A binder for this site faces a mixed chemical problem: it has to cover exposed leucine, proline and aromatic side chains while accommodating the polar and charged groups around them, which lose contact with water as they are buried. The target is the methylated-DNA--[protein]-cysteine S-methyltransferase of a Marinimicrobia bacterium, and the starting design is a 69-residue minibinder.

Target sequence: MKKFQTTTRLLNIKTSFGLFGVEANKYGVCSLNLPNKPKIESLKDIDRLTAIKKHLIQAKKELEEYFSGKRKVFNLKVHLNSEPLFYLNVLEIVQKIPYAKTLSYKDIASELNNKKAVRAVGSANAQNPIPIIIPCHRVILSNGKDGNYGGGKSLKKRLINHEKQYHLSSNV

Starting binder: SIEEFMYEMYKMVDKEFMKNADDEDFAKYMELHKALKAGDAEKFFEIAKYFEKKNPKAFERFYEEVRRR

Predicted structure:
């Protein structure tokens, strides 16, 4: 069990969807700050922090590719060691939702063999520290409506439509 | 260490109680995790009593397993 904070650095990423902030420690990406959240770039001494620098550079490249429609699957190391175990179980399922596909909160609760957990699944999905890379936007209400999103409903709709657009344009 | 004991108890609580957790159980579980993350043993064991009252046999098994180490 870890009692001390791990060093992190934050890199700003300008995109057509807004300004994001990706955070990494030596183990991998640990946070993605959406455009509606404050984020202050923190690259002091980054050349000395080679593992962190590599994670940030790779994350920036892959996120840029995602927003341009060129990337449908992330190949990033992620680090979620501070989350409740229940949340980790939920996010593991969320991470496997394919590009341009969705599951409902109820579907995820059923996959956990815990039909009572729909509200708790919603909480776990909402508390996802690494949105987009762990695709919490792909989790919707069982009635087909999008539901809430930490970056706002407008951003969630944009992300869902973005993936539909490029999924369909993967041609004949 | 006391931190290792807390973490092992937290894992047992997750396994034994979260499959059928109601809203109160989930709220207590989140408080338990917050206390664990903060290293607040006093708060952690205070909250753990909530779960022990609900299933004393799960805690008896846990104490037995820890003792065997």

All structures and binding outcomes here are a computer model's predictions, not measurements. Every change is in the binder, and each mutant is built from and compared with the running best, initially the starting design.

Would Y29L help or hurt the interaction with the target? Y29, in binder helix 2, lies against target P84 and F86 and hydrogen-bonds to the backbone of L85 and F86. The change is predicted to hurt, and the starting design stays. The mutant cannot be placed reliably, but leucine lacks both ring and hydroxyl, so it probably sacrifices packing and hydrogen bonds together.

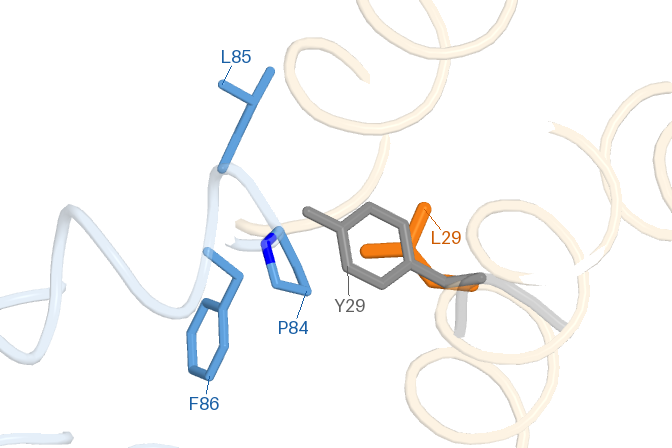
Y29L is shown beside target P84, L85 and F86, with the old side chain gray, the new one orange and target residues blue. Dashes in these pictures mark polar contacts in a single prediction; only those that persist from model to model count as bonds in the text.

Does D14H+P56R make the association less stable? D14, in binder helix 1, touches target L85, while P56 in helix 4 has no steady contact. No, the modelled association becomes far more stable, and this mutant becomes the running best. H14 meets target L85 and F86 and hydrogen-bonds to N89; binder R56 has no regular partner, and K11 loses its packing against target L85. A polar ring plausibly suits this greasy edge better than a carboxylate, although the pair does not separate the two changes.

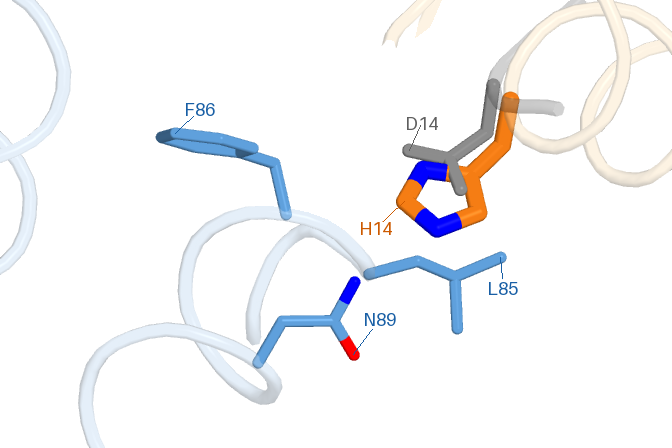
D14H is shown with target L85, F86 and N89.

Does F26L+Y29F render the binder less effective? F26, in helix 2, rests on target F86, A117 and A120, while binder Y29 touches target F86 and bonds to the L85 and F86 backbone. Yes, it is predicted to be far less effective. No dependable bound structure emerges. Shrinking F26 may leave a gap, and removing the Y29 hydroxyl removes its hydrogen bonding; either could be responsible.

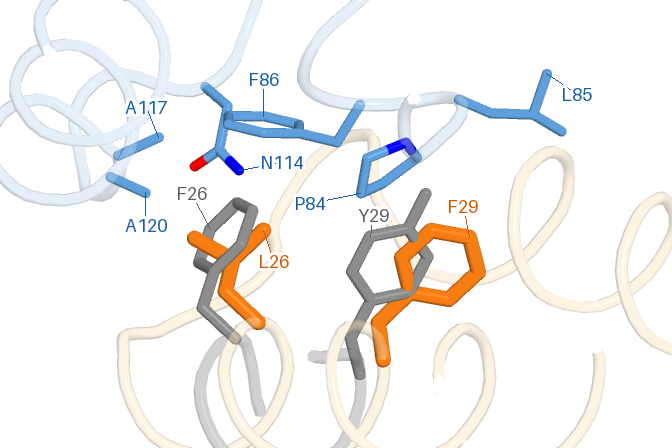
F26L+Y29F appears among target residues including L85, F86, A117 and A120.

Good or bad for binding: Y10V+H33W? Y10, in helix 1, leans on target L85 and hydrogen-bonds to its backbone, and H33, in binder helix 2, touches target P84. Very bad, by prediction. V10 makes no lasting contact, while W33 reaches target E83 and P84. Valine seems too short to replace tyrosine, though the bulky tryptophan may share the blame.

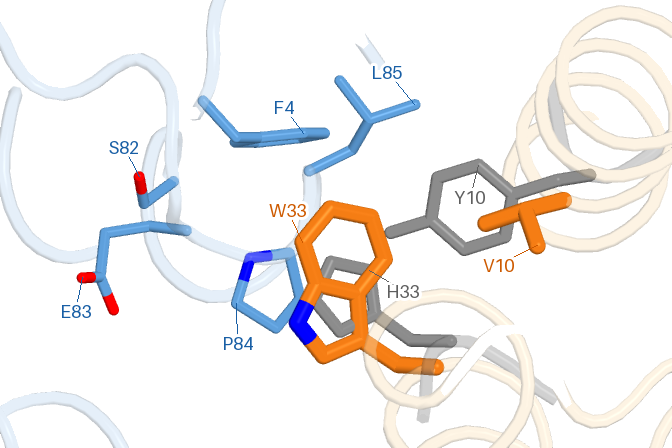
Y10V+H33W is drawn with target residues including E83, P84 and L85.

Does the H14N mutant hold on more tightly? H14 sits against target L85 and F86 and bonds to N89. Seemingly not; its computed grip loosens sharply. N14 keeps target L85 and bonds to the F86 backbone, but gives up the F86 packing and the N89 bond. Binder K11 returns to target L85. This single change suggests that histidine's ring and reach matter more than simply having a hydrogen bond.

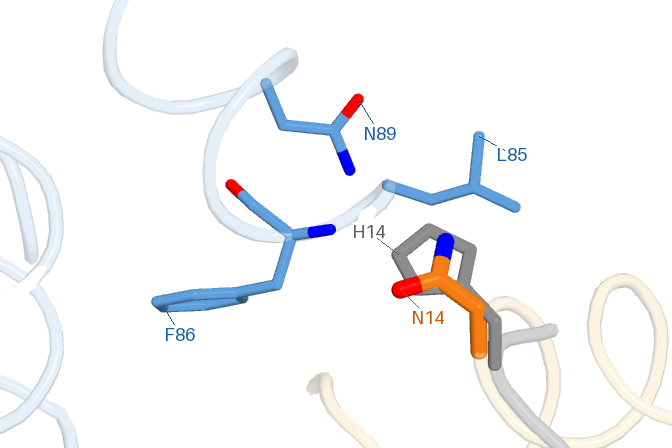
H14N is shown next to target L85, F86 and N89.

Would Y10K, replacing the tyrosine that covers target L85 and bonds to its backbone, help or hurt? It hurts greatly in the model, which finds no trustworthy placement. Lysine can donate hydrogen bonds, but a flexible, charged chain is probably a poor substitute for a ring against leucine.

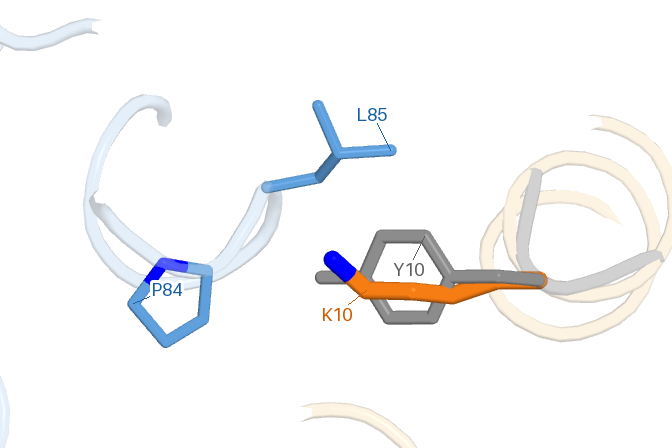
Y10K is laid onto the earlier design's pose, beside target P84 and L85.

Does H14N+K19P make the association less stable? H14 engages target L85, F86 and N89, and the backbone of K19, in a binder loop, bonds to target N114. Yes, predicted stability falls steeply. N14 retains only target L85, and P19 merely grazes target N113 and N114. Proline restricts the backbone and may disturb the loop, but H14N is already very costly alone, so proline's share is unknown.

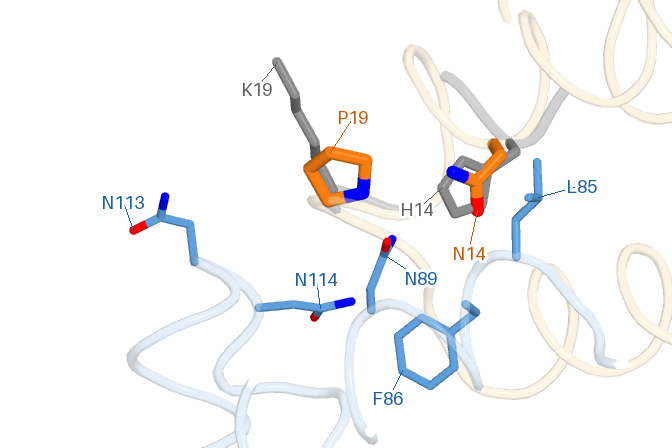
H14N+K19P is drawn with target L85, F86, N89, N113 and N114.

Does Y10M+Y29W render the binder less effective? Between them, these tyrosines cover target L85 and F86 and bond to their backbone. Yes, it is computed to be much less effective, and its bound arrangement is uncertain. Both replacements are large and hydrophobic, which hints that bulk cannot stand in for tyrosine's shape and hydroxyl at both positions.

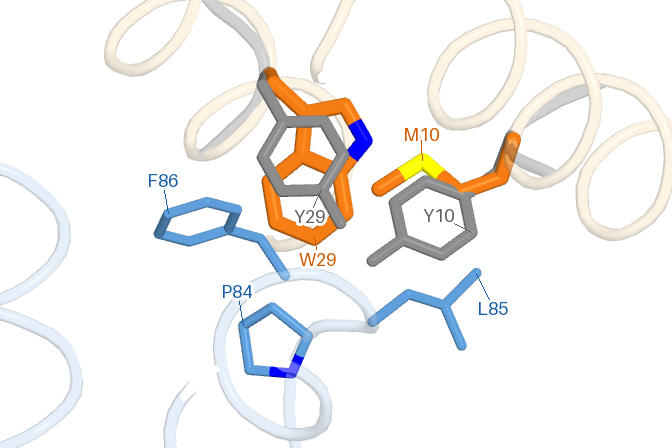
Y10M+Y29W is overlaid on the earlier design's pose, near target P84, L85 and F86.

Good or bad for binding: F26D+Y29K? F26 covers target F86, A117 and A120, and binder Y29 holds the target's L85 and F86 backbone. Very bad, the model predicts, and it offers no convincing complex. Putting charges where two rings meet nonpolar surface would be expected to lose packing and make shedding water costly.

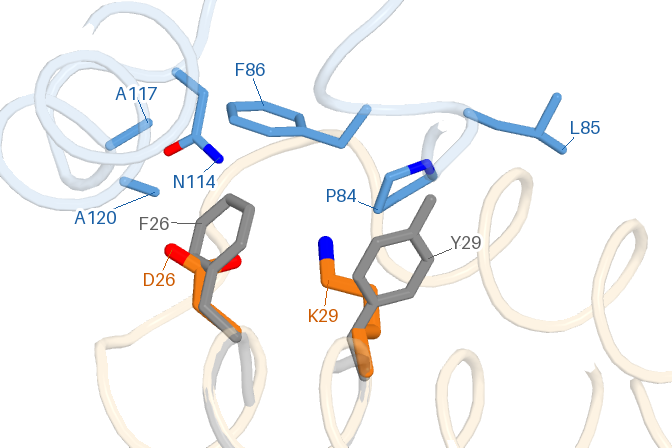
F26D+Y29K is set on the earlier design's pose, with target residues including L85, F86, A117 and A120.

Does the Y10E mutant, which swaps out the ring and hydroxyl that meet target L85, hold on more tightly? Seemingly not; its predicted grip is far looser. Its position on the target is unresolved. With both glutamate and lysine faring badly, the likely problem is losing tyrosine or burying a charge of either sign.

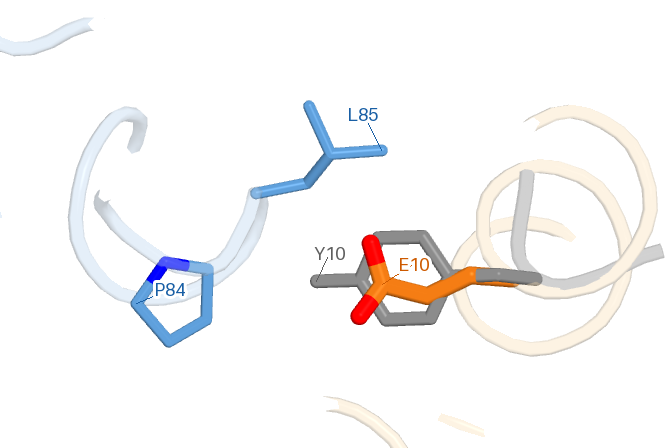
Y10E appears with target P84 and L85.

Would K11A+K49R help or hurt? K11, in helix 1, only brushes target L85, and K49, in binder helix 3, has no steady contact. The pair is predicted to help and joins the running best. A11 still just brushes target L85 and binder R49 finds no regular partner, but the backbone of binder N20 gains a hydrogen bond to target K116. Alanine may steady helix 1, though the contacts do not reveal which change matters.

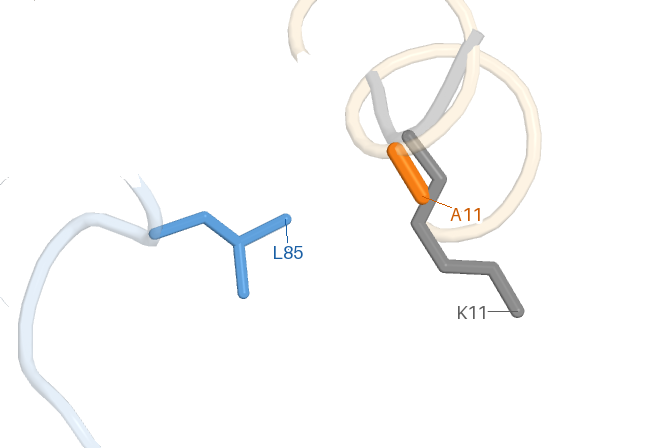
K11A is shown beside target L85.

Does S1K, at a binder terminus with no persistent target contact, make the association less stable? No, computed stability is about the same, and the change is not kept. K1 is similarly unengaged, so its charge probably stays in water.

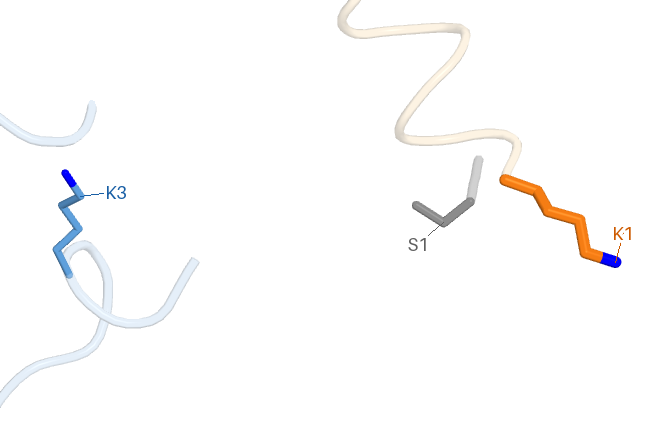
S1K is drawn with target K3.

Does S1H+A21Q render the binder less effective? S1 has no steady partner, while the loop backbone at A21 bonds to target N114. Yes, it is far less effective in the model. H1 remains unengaged and Q21 bonds to target N114. Binder N20 trades its backbone bond to target K116 for packing, and binder H33 picks up target E83. Since position 1 tolerates lysine, a loop disturbed by glutamine is the likelier cause, though neither change is tested alone.

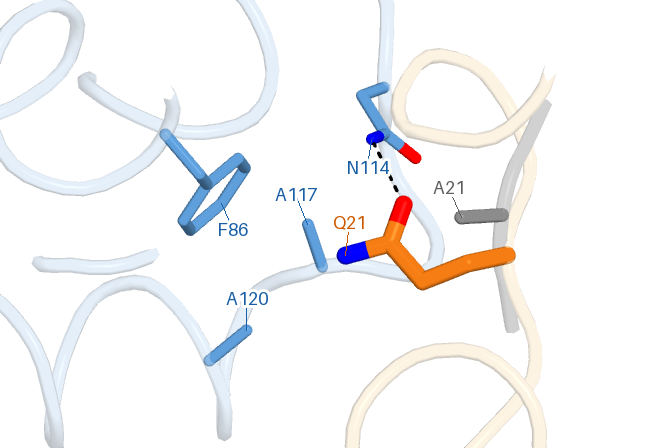
A21Q appears with target F86, N114, A117 and A120.

Good or bad for binding: E65K? E65, in helix 4, makes no lasting target contact. Neither good nor bad, by prediction, so the running best stands. K65 makes none either, which presumably explains why reversing the charge matters so little.

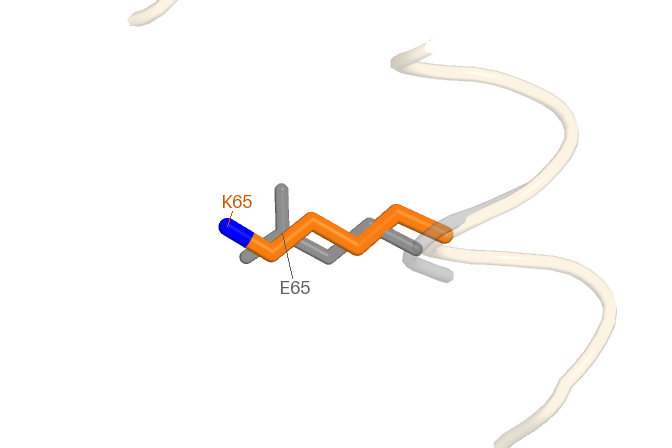
E65K is shown with no target residue close enough to draw.

Does the M18I mutant hold on more tightly? M18, in the binder loop, bonds through its backbone to target N114. Seemingly yes; the modelled grip tightens, and the change is carried forward. I18 keeps that bond and adds packing against target F86. Its compact, branched side chain probably fits the ring better than flexible methionine does.

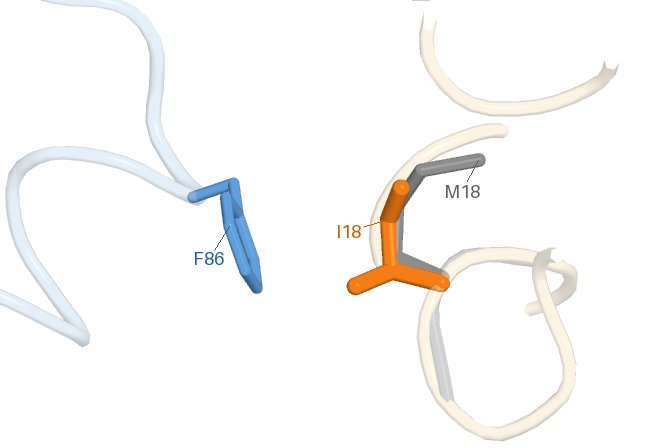
M18I is shown beside target F86.

Would I18L+F26G help or hurt? Both binder residues touch target F86; I18 also bonds to target N114, and F26 covers target A117 and A120. The pair is predicted to hurt severely, leaving no reliable binding geometry. Glycine removes the ring and tends to weaken helices, making it the natural suspect, but leucine's different branching may contribute.

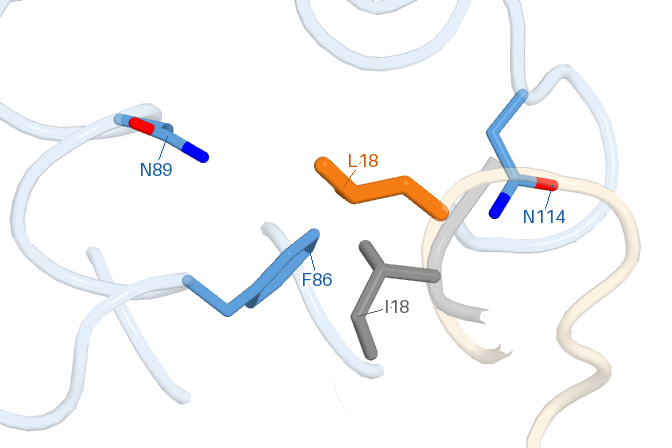
I18L is drawn with target F86, N89 and N114.

Does A11S+F26W make the association less stable? A11 grazes target L85, and binder F26 rests on target F86, A117 and A120. Yes, the computed association becomes less stable, and the pair is dropped. S11 still grazes target L85, while W26 keeps target F86 and A120 but loses A117. Binder K19, N20 and A21 lose their backbone bonds to the target. The larger ring may push that loop away, although serine could also unsettle helix 1.

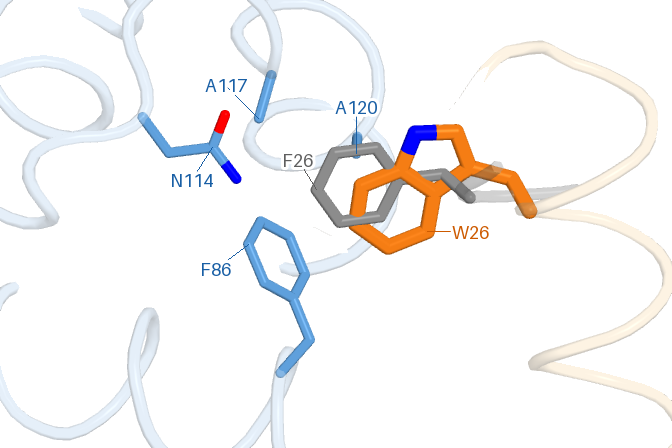
F26W appears with target F86, N114, A117 and A120.

The best design overall carries K11A+D14H+M18I+K49R+P56R. It is predicted to bind far better than the start, with a confidently modelled interface.

Final binder: SIEEFMYEMYAMVHKEFIKNADDEDFAKYMELHKALKAGDAEKFFEIARYFEKKNRKAFERFYEEVRRR

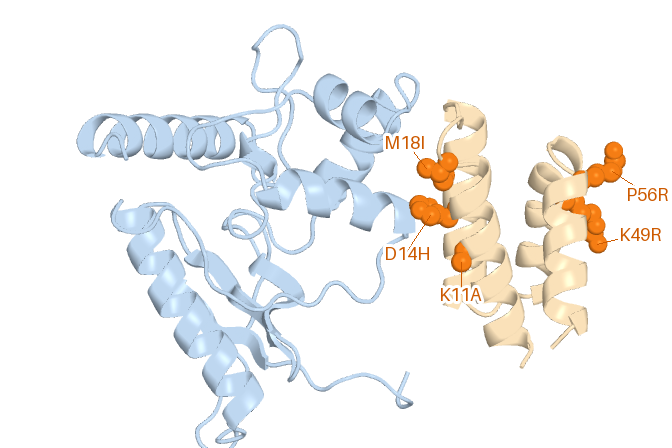
The whole final complex shows the target in pale blue and the binder in pale orange, with side chains that differ from the start as orange spheres.

The predictions favor a binder that surrounds target L85 and F86 with side chains combining packing and hydrogen bonding: tyrosines at binder positions 10 and 29 to reach the backbone, and histidine at 14 to reach target N89. They also favor isoleucine at 18 against target F86, and phenylalanine at 26 across target F86, A117 and A120, although position 26 is only ever changed alongside another.

Around this core, the backbone of binder residues 18 to 21 bonds to target N114 and K116. Binder D23 forms a salt bridge with target R119, binder M30 covers target P84 and Y87, and binder H33 touches target P84, though none of these three is tested alone. The predictions argue against replacing either tyrosine, putting charges in place of the core rings, using asparagine at 14 and, more tentatively, resizing F26 or disturbing the loop.